The target was a DsrE family protein from Actinomycetota.

Target sequence, possibly a single domain of the protein: MKILYLGITGASDPTRASIPLHVAANGSVEAGQECAVVLAGDATELVSRETAERVEGVGVPPAKELFQKLLDHQVPVYV

Starting antibody Fv, with its heavy chain (HC) and light chain (LC) each numbered sequentially: VH: QVQLVQSGAEVKKPGASVKVSCKASGYSSSGSRVSWVRQAPGQGIEWMGWIEDLVDSANYAQKVQGRVTMTTDRSTSTAYMDLRSLRSDDTAVYYCARHPLIGSLSNFKSPGKMVWGQGTTVTVSS VL: DVVMTQSPLSLPVTLGQPASISCRSSQSPLHSNGNNYRNWFQQRPGQSPRRLIYKVSNRSSGVPDRFSGSGSGTDFTLKISRVEAEDVGFYYCMQRLVRYSTFGGGTKVEIK

The two are predicted to dock like this:
Amino acid sequence: MKILYLGITGASDPTRASIPLHVAANGSVEAGQECAVVLAGDATELVSRETAERVEGVGVPPAKELFQKLLDHQVPVYV
Amino acid sequence: QVQLVQSGAEVKKPGASVKVSCKASGYSSSGSRVSWVRQAPGQGIEWMGWIEDLVDSANYAQKVQGRVTMTTDRSTSTAYMDLRSLRSDDTAVYYCARHPLIGSLSNFKSPGKMVWGQGTTVTVSS
Amino acid sequence: DVVMTQSPLSLPVTLGQPASISCRSSQSPLHSNGNNYRNWFQQRPGQSPRRLIYKVSNRSSGVPDRFSGSGSGTDFTLKISRVEAEDVGFYYCMQRLVRYSTFGGGTKVEIK
């Protein structure tokens, strides 16, 4: 089973921005479920080192940590 | 198209350090993994590590852990591999390889193709 | 660590004939979260390596369709359906894990 996660929220709402990344990295990857992430709209700004370092939602890991996990596991990320 | 150009050959003594550069020429997109491998004379390919430039995160082979640092400079589109405390068995050709990790919405098949540098010969002799 | 064992170490072939190279890893393939990252690389004499096959059976861009990859469990195989003169060189299997990669010892392909 394959899952596609869609993120559309940018850094103005750090928690919402992080949720698709968090569920992909700490949900699907941990469950051994094949997945991919699409970032569109305002979420495209998350694909920058400066923005990824600054985004930290409430109750979720920082976006940099989430991206690191996705990239280490070669989860496809599309922008 | 992206091409990777590595720095020139180096001759070093044991105990010294070497820093090999790997510059992406042409247009380079963000979000790549740069891997480093080496090949001793007459030997096969040995993986040394990689760095993911979006998050500035590196993973190193156990054999070189503690002696190697991999970095990127996004302003110059250049990756670096710094190997310290050189020994004669570090003599090898060092290669970088770039694998884009971030794809485009217009192309869901893959982020892109893997490209290799031309190699950098490092000779460590006492 | 994972050990990758290739066979044969040397493979003399006749032009136009098929060739097959096997690779065995010492551990089972990555579990479901790690995907199946078994690759094949070609290194022509005096050149940088290039990737032929990724994720078991996918050809990299620009690789002729005479190259194919397959495998299950700890075993995977590179096949060349009809060997051409340009196929001379070394071939390496590789398995990428989450935090490291391991190459096989290599197979020299040469024309009889």

Every structure and outcome here came from a computer prediction, and none was measured in a lab.

We began with HC S57Y and HC N59K, and the binder was predicted to be far looser than the running best, which at this point was the starting design. In CDR-H2, HC S57 had hydrogen-bonded to target Q68 and rested against it, while HC N59 only grazed target D72. The variant could not be placed on the target with confidence, so we had no new contacts to read. A tyrosine may have been too bulky for the serine's spot, but the lysine could also have been responsible.

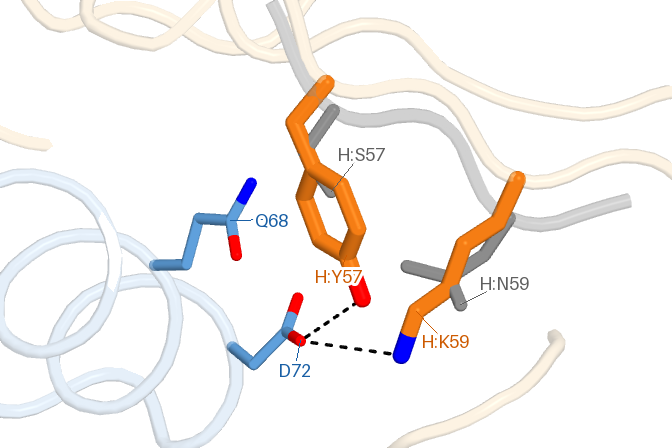
HC S57Y and HC N59K near target Q68 and D72, with old side chains in gray, new ones in orange and target residues in blue. Each close-up shows one of several predicted models, with close polar atoms joined by dashes; only those that persist from model to model count as bonds in the text.

The next variant, HC G103A with LC Y37V, was predicted to bind about as well as the running best. HC G103, in CDR-H3, made backbone-to-backbone hydrogen bonds with target V77 and V79. Alanine kept them and added a contact with target Y78, so there seemed to be room for a methyl group. In CDR-L1, the valine nearly lost touch with target Q74, where the tyrosine had packed. Elsewhere some polar contacts formed and some packing disappeared, with no net gain, and we stayed with the starting design.

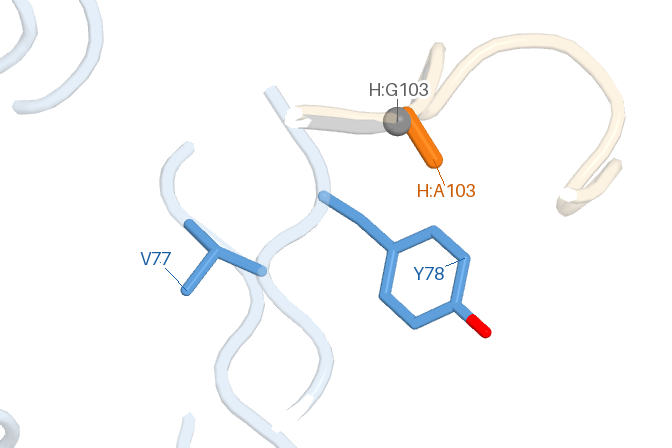
HC G103A beside target V77 and Y78.

Under HC S57T and HC L105V, predicted affinity moved downward. The threonine kept the serine's hydrogen bond and packing with target Q68. In CDR-H3, HC L105 had lain against target V38, A40 and V79. The shorter valine kept the backbone bond to V79 but traded A40 for Y78, and HC F108 came away from target V38. Poorer filling of this hydrophobic patch was a plausible cause, though the threonine could not be cleared.

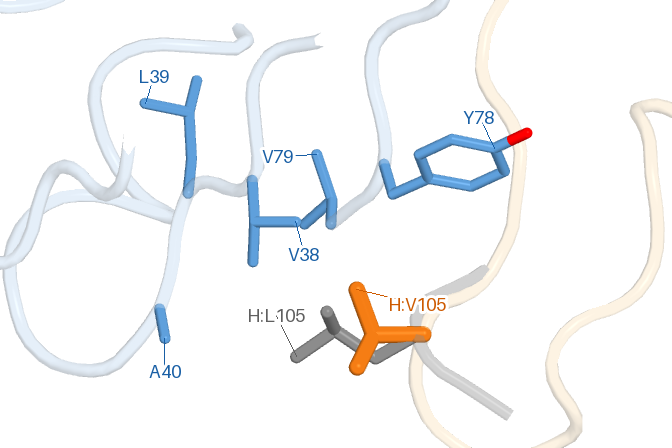
HC L105V among target V38, L39, A40, Y78 and V79.

For HC D56E with LC Y37W, the computed binding outlook was neutral. HC D56 had leaned on target R49, and the longer glutamate formed a salt bridge with it. The tryptophan reached target H73 as well as Q74, while HC V55 lost contact with target F67. An exposed salt bridge often earns little, because both charges are already well served by water, and that may have applied here. We kept neither mutation.

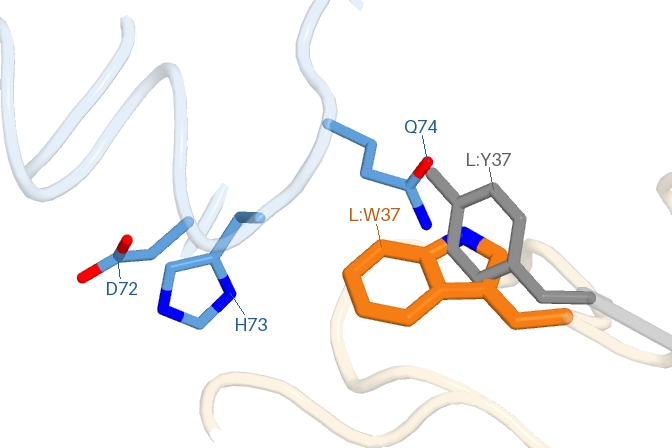
LC Y37W next to target D72, H73 and Q74.

With HC S57R and LC S32N, the model suggested a looser binder than the running best. The arginine formed a salt bridge with target D72 but gave up the serine's hydrogen bond to Q68. Its neighbors lost hydrophobic contacts too, HC L54 with target L71 and HC V55 with target F67. The CDR-L1 mutation merely swapped a faint touch on target G32 for one on H73. The new charge pairing apparently did not make up for the disturbed fit of CDR-H2.

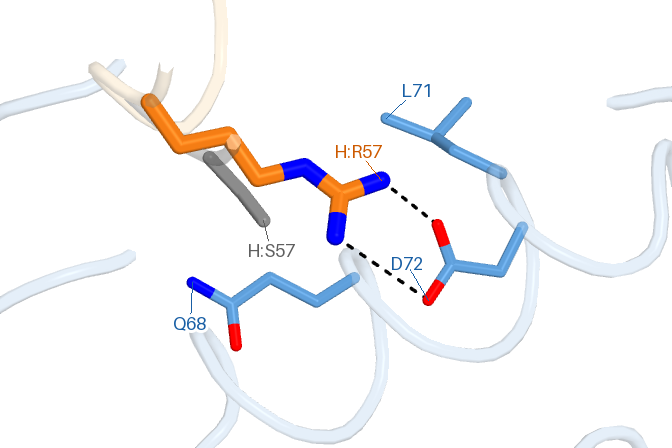
HC S57R with target Q68, L71 and D72.

The variant carrying HC R33Y and HC F108W was predicted to be a weaker binder than the running best. HC R33, in CDR-H1, had brushed target L71, D72 and Q74, whereas the tyrosine made no lasting contact. HC F108 had packed on target V38 and Y78, and the tryptophan held only Y78. The larger ring may have fitted less well, or removing a positive charge near target D72 may have hurt.

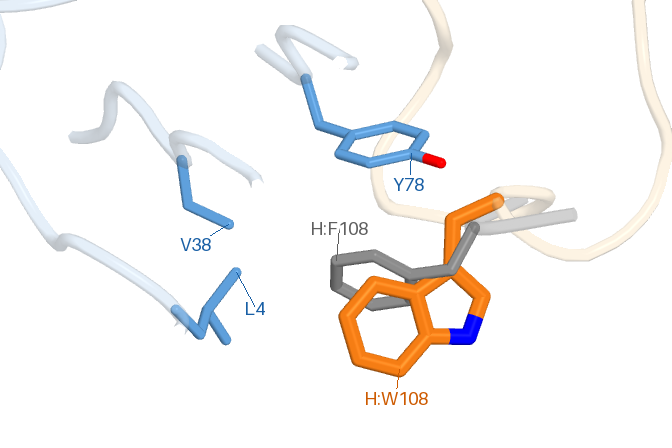
HC F108W near target L4, V38 and Y78.

Under HC D56G and HC S57D, modelled affinity went down. The glycine had no side chain to lay against target R49. The aspartate lost the serine's hold on target Q68 and brought a negative charge close to target D72. HC R33 gained a salt bridge with D72, but HC E52 left target L71 and HC L54 left target S48. Charge repulsion and a less well seated loop were both reasonable suspects.

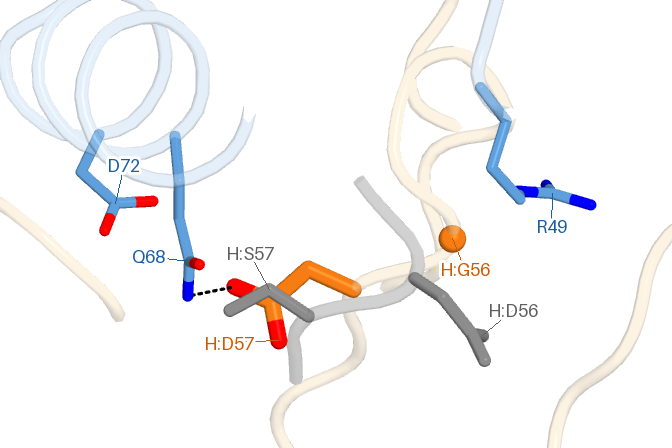
HC S57D and HC D56G with target R49, Q68 and D72.

For HC K109N with LC N33G, the predicted outlook was for no real change in binding. HC K109 had only skimmed target Y78, and LC N33 had only skimmed target H73. Neither replacement made a steady contact, so there had probably been little to lose. The starting design remained the running best.

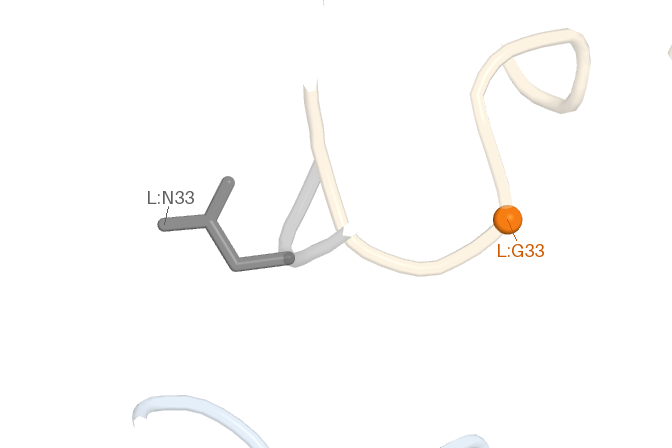
LC N33G, with the old binder laid onto the new pose and no target residue close enough to be drawn.

Then came HC V55N with LC V98Y, a binder predicted to be far looser than the running best. HC V55 had sat against K64, F67 and Q68 on a target helix, and LC V98, in CDR-L3, against target D72 and H73. The model found no reliable placement for the variant. Putting a polar amide on a partly hydrophobic surface might have caused that, as might crowding a large ring into a valine's space.

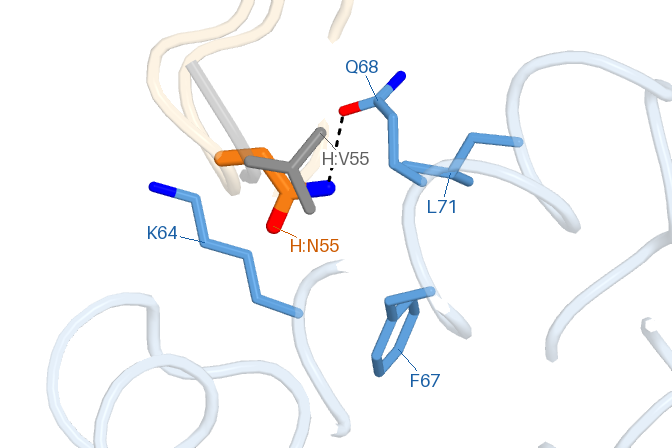
HC V55N and target K64, F67, Q68 and L71.

The HC L54D and LC V98L variant was computed to be a much weaker binder than the running best. HC L54 had nestled among target V47, S48, F67 and L71, and again there was no trustworthy pose after the change. Burying a carboxylate among mostly nonpolar groups is costly, which made the aspartate the natural suspect. Still, this was another failure that included a larger side chain at LC 98, beside target D72 and H73.

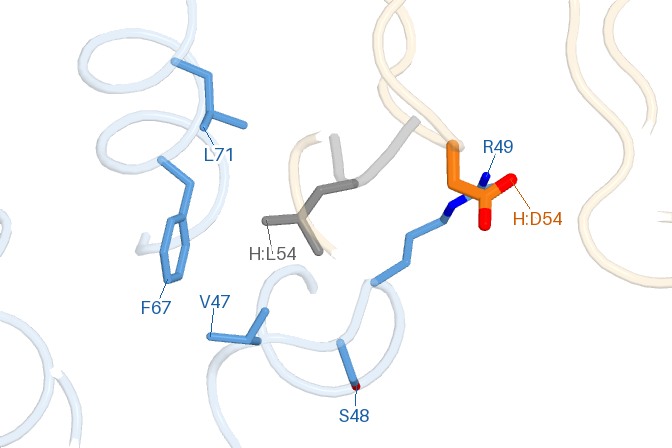
HC L54D, with the variant laid onto the earlier design's pose, among target V47, S48, R49, F67 and L71.

Under HC E52Y and LC N36T, predicted affinity moved upward. HC E52 had packed on target L71 while holding its negative charge near target D72. Tyrosine removed that repulsion, packed on both residues, and hydrogen-bonded to the side chain and backbone of D72. HC N59 also gained a hydrogen bond to D72, although HC L54 and HC V55 lost some packing. LC 36 had no steady target contact before or after, so the tyrosine was the likelier source of the gain, though it was not tested alone. Both mutations went forward in the new running best.

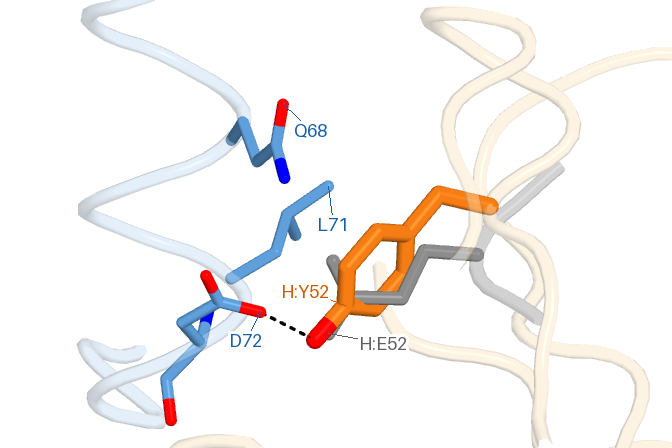
HC E52Y beside target Q68, L71 and D72.

For HC G112Y with LC V98P, the predicted binding outlook was positive. HC 112, in CDR-H3, made no lasting contact as either residue, and the proline lay against target D72 and H73 just as the valine had. The differences appeared elsewhere. LC R96 gained a hydrogen bond to the backbone of target L71, HC L54 reached target A52, and HC S57 packed on target Q68 again, while LC N33 lost a bond to the backbone of target H73. The compact, rigid proline may have steadied CDR-L3, but an indirect effect of the tyrosine was also possible. We carried both forward, and this became the running best.

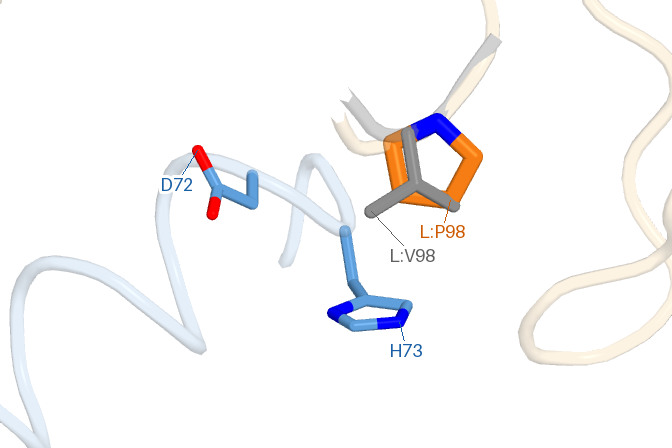
LC V98P next to target D72 and H73.

With HC L54F and HC K109H, the binder was predicted to be far looser than the running best. The phenylalanine kept the leucine's contacts with target V47, S48, A52 and F67 and added L46. The histidine lost the lysine's faint touch on target Y78. Those contacts did not explain so large a drop, and they showed that touching more of the target need not mean a better fit.

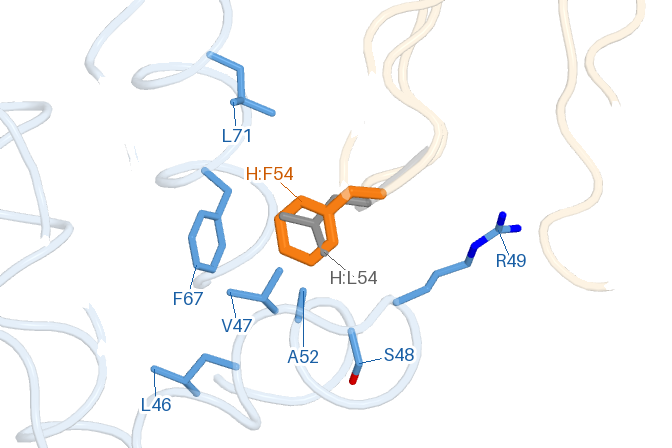
HC L54F among target L46, V47, S48, R49, A52, F67 and L71.

Paired instead with HC S57T, HC L54F gave a predicted weaker binder than the running best. This time the ring lay on target V47, F67 and L71, leaving S48 and A52. The threonine packed on target K64 and Q68 but lost the hydrogen bond to Q68. Both phenylalanine variants had now fallen behind, suggesting that this pocket suited leucine better, although the other mutation may have contributed each time.

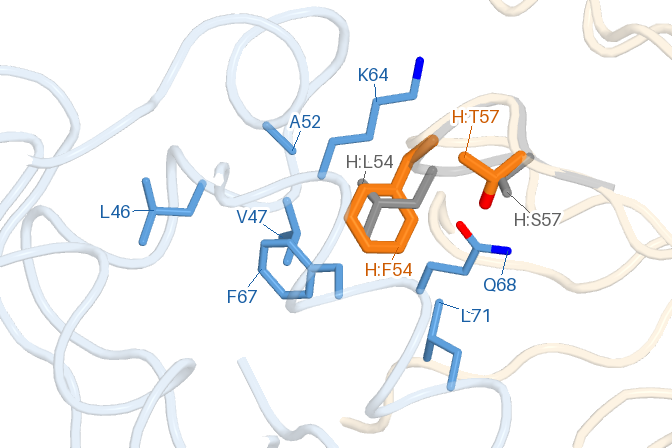
HC L54F and HC S57T with target L46, V47, A52, K64, F67, Q68 and L71.

Under HC S57T and HC P111L, computed affinity declined. Here the threonine kept the hydrogen bond to target Q68 but lost the packing. In CDR-H3, the leucine reached target P76 and Y78, where the proline had made no steady contact. Meanwhile HC N59 lost its bond to target D72, and HC L54 slipped off target A52. Threonine at HC 57 had accompanied a decline with each different partner, hinting that even an extra methyl group was unwelcome there.

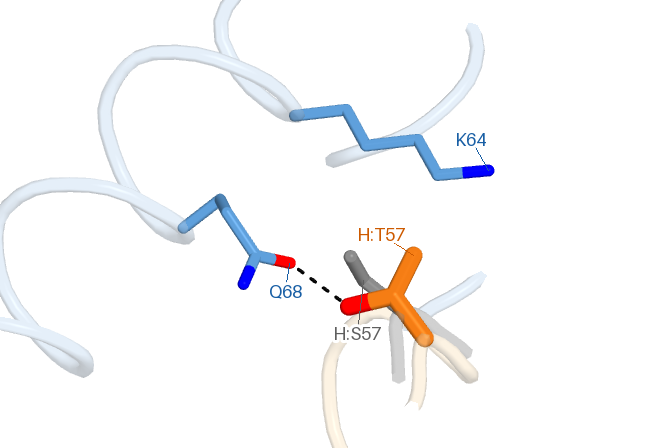
HC S57T near target K64 and Q68.

For HC V55L with HC G103P, the modelled binding outlook was strongly negative. The leucine extended the valine's contact with target K64 to F67, Q68 and L71, and its backbone hydrogen-bonded to K64. The proline touched target Y78 and kept the backbone bond to V79, but lost the one to V77. Proline has no backbone NH to donate, so it probably broke part of the pairing with this target strand. The leucine may also have shifted CDR-H2, since HC L54 and HC S57 both lost packing.

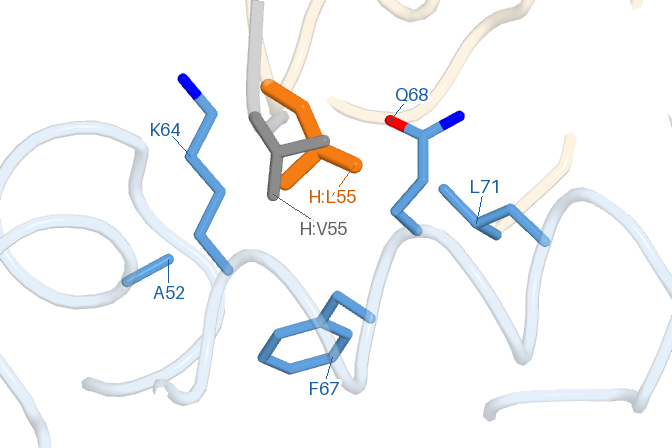
HC V55L among target A52, K64, F67, Q68 and L71.

With HC S104I and LC S32P, the prediction was for a much looser binder than the running best. Their own contacts hardly changed: the isoleucine, like the serine, only grazed target Y78 and V79, and LC 32 still rested on target H73. However, LC R96 lost its hydrogen bonds to the backbone of target L71 and D72, even as LC N33 regained one to H73. The proline may have reshaped CDR-L1 and disturbed that arginine, though the isoleucine's part was unknown.

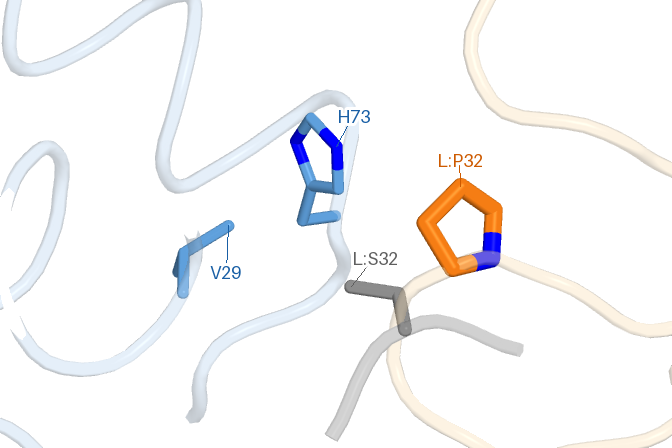
LC S32P near target V29 and H73.

The HC D56V and HC G103S variant was predicted to bind more weakly than the running best. The valine removed a negative charge near target E53, packed on R49 and E53, and made a backbone hydrogen bond to E53. The serine kept the backbone bonds to target V77 and V79 and touched Y78, much as alanine had. The visible loss was the bond from HC N59 to target D72, and the contacts otherwise did little to explain the decline.

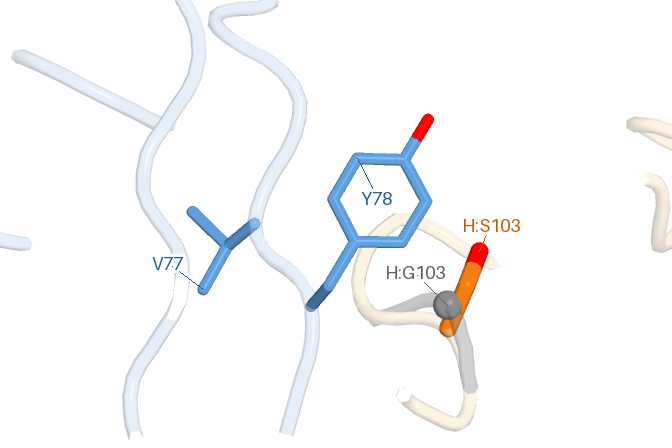
HC G103S beside target V77 and Y78.

The best design overall was therefore the one carrying HC E52Y, HC G112Y, LC N36T and LC V98P. It was predicted to bind far better than the starting design, with moderate confidence in the modelled interface.

Final sequence: VH: QVQLVQSGAEVKKPGASVKVSCKASGYSSSGSRVSWVRQAPGQGIEWMGWIYDLVDSANYAQKVQGRVTMTTDRSTSTAYMDLRSLRSDDTAVYYCARHPLIGSLSNFKSPYKMVWGQGTTVTVSS VL: DVVMTQSPLSLPVTLGQPASISCRSSQSPLHSNGNTYRNWFQQRPGQSPRRLIYKVSNRSSGVPDRFSGSGSGTDFTLKISRVEAEDVGFYYCMQRLPRYSTFGGGTKVEIK

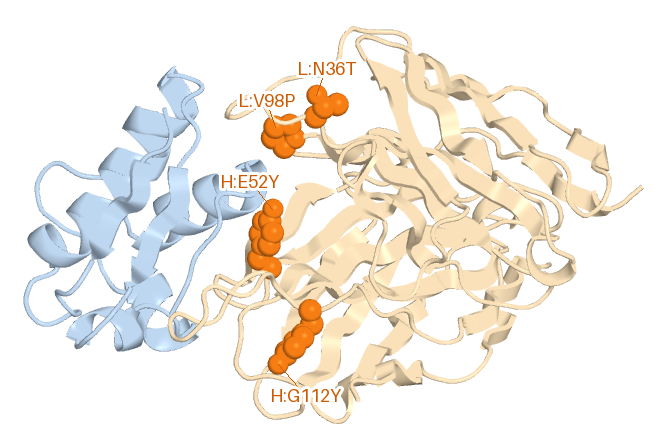
The whole final complex, with the target in pale blue, the binder in pale orange and side chains that differ from the start as orange spheres.

So what did this target want from a binder? With the caution that mutations always came in pairs, the predictions favored a close, largely uncharged fit to the target helix carrying Q68, L71 and D72. That meant a tyrosine at HC 52 to pack and hydrogen-bond, supported by asparagine at HC 59 and a small serine at HC 57. Beside them, they favored leucine at HC 54 against target V47, A52 and F67, and valine at HC 55. From the light chain, the best design offered LC R96 to the backbone of target L71 and D72, and a compact proline at LC 98 against D72 and H73.

Along target V77 to V79, the predictions favored intact backbone pairing with CDR-H3. Glycine served at HC 103, with alanine apparently tolerated, and HC I102, L105 and F108 supplied the hydrophobic packing. They argued against acidic side chains near target D72, a charge or an aromatic ring at HC 54, anything larger than serine at HC 57, bulk at LC 98, and proline at HC 103 or LC 32. Added salt bridges and extra contacts were no guarantee of better predicted binding, whereas the variants that kept the hydrogen bonds around target D72 and the backbone pairing together included the best one we saw.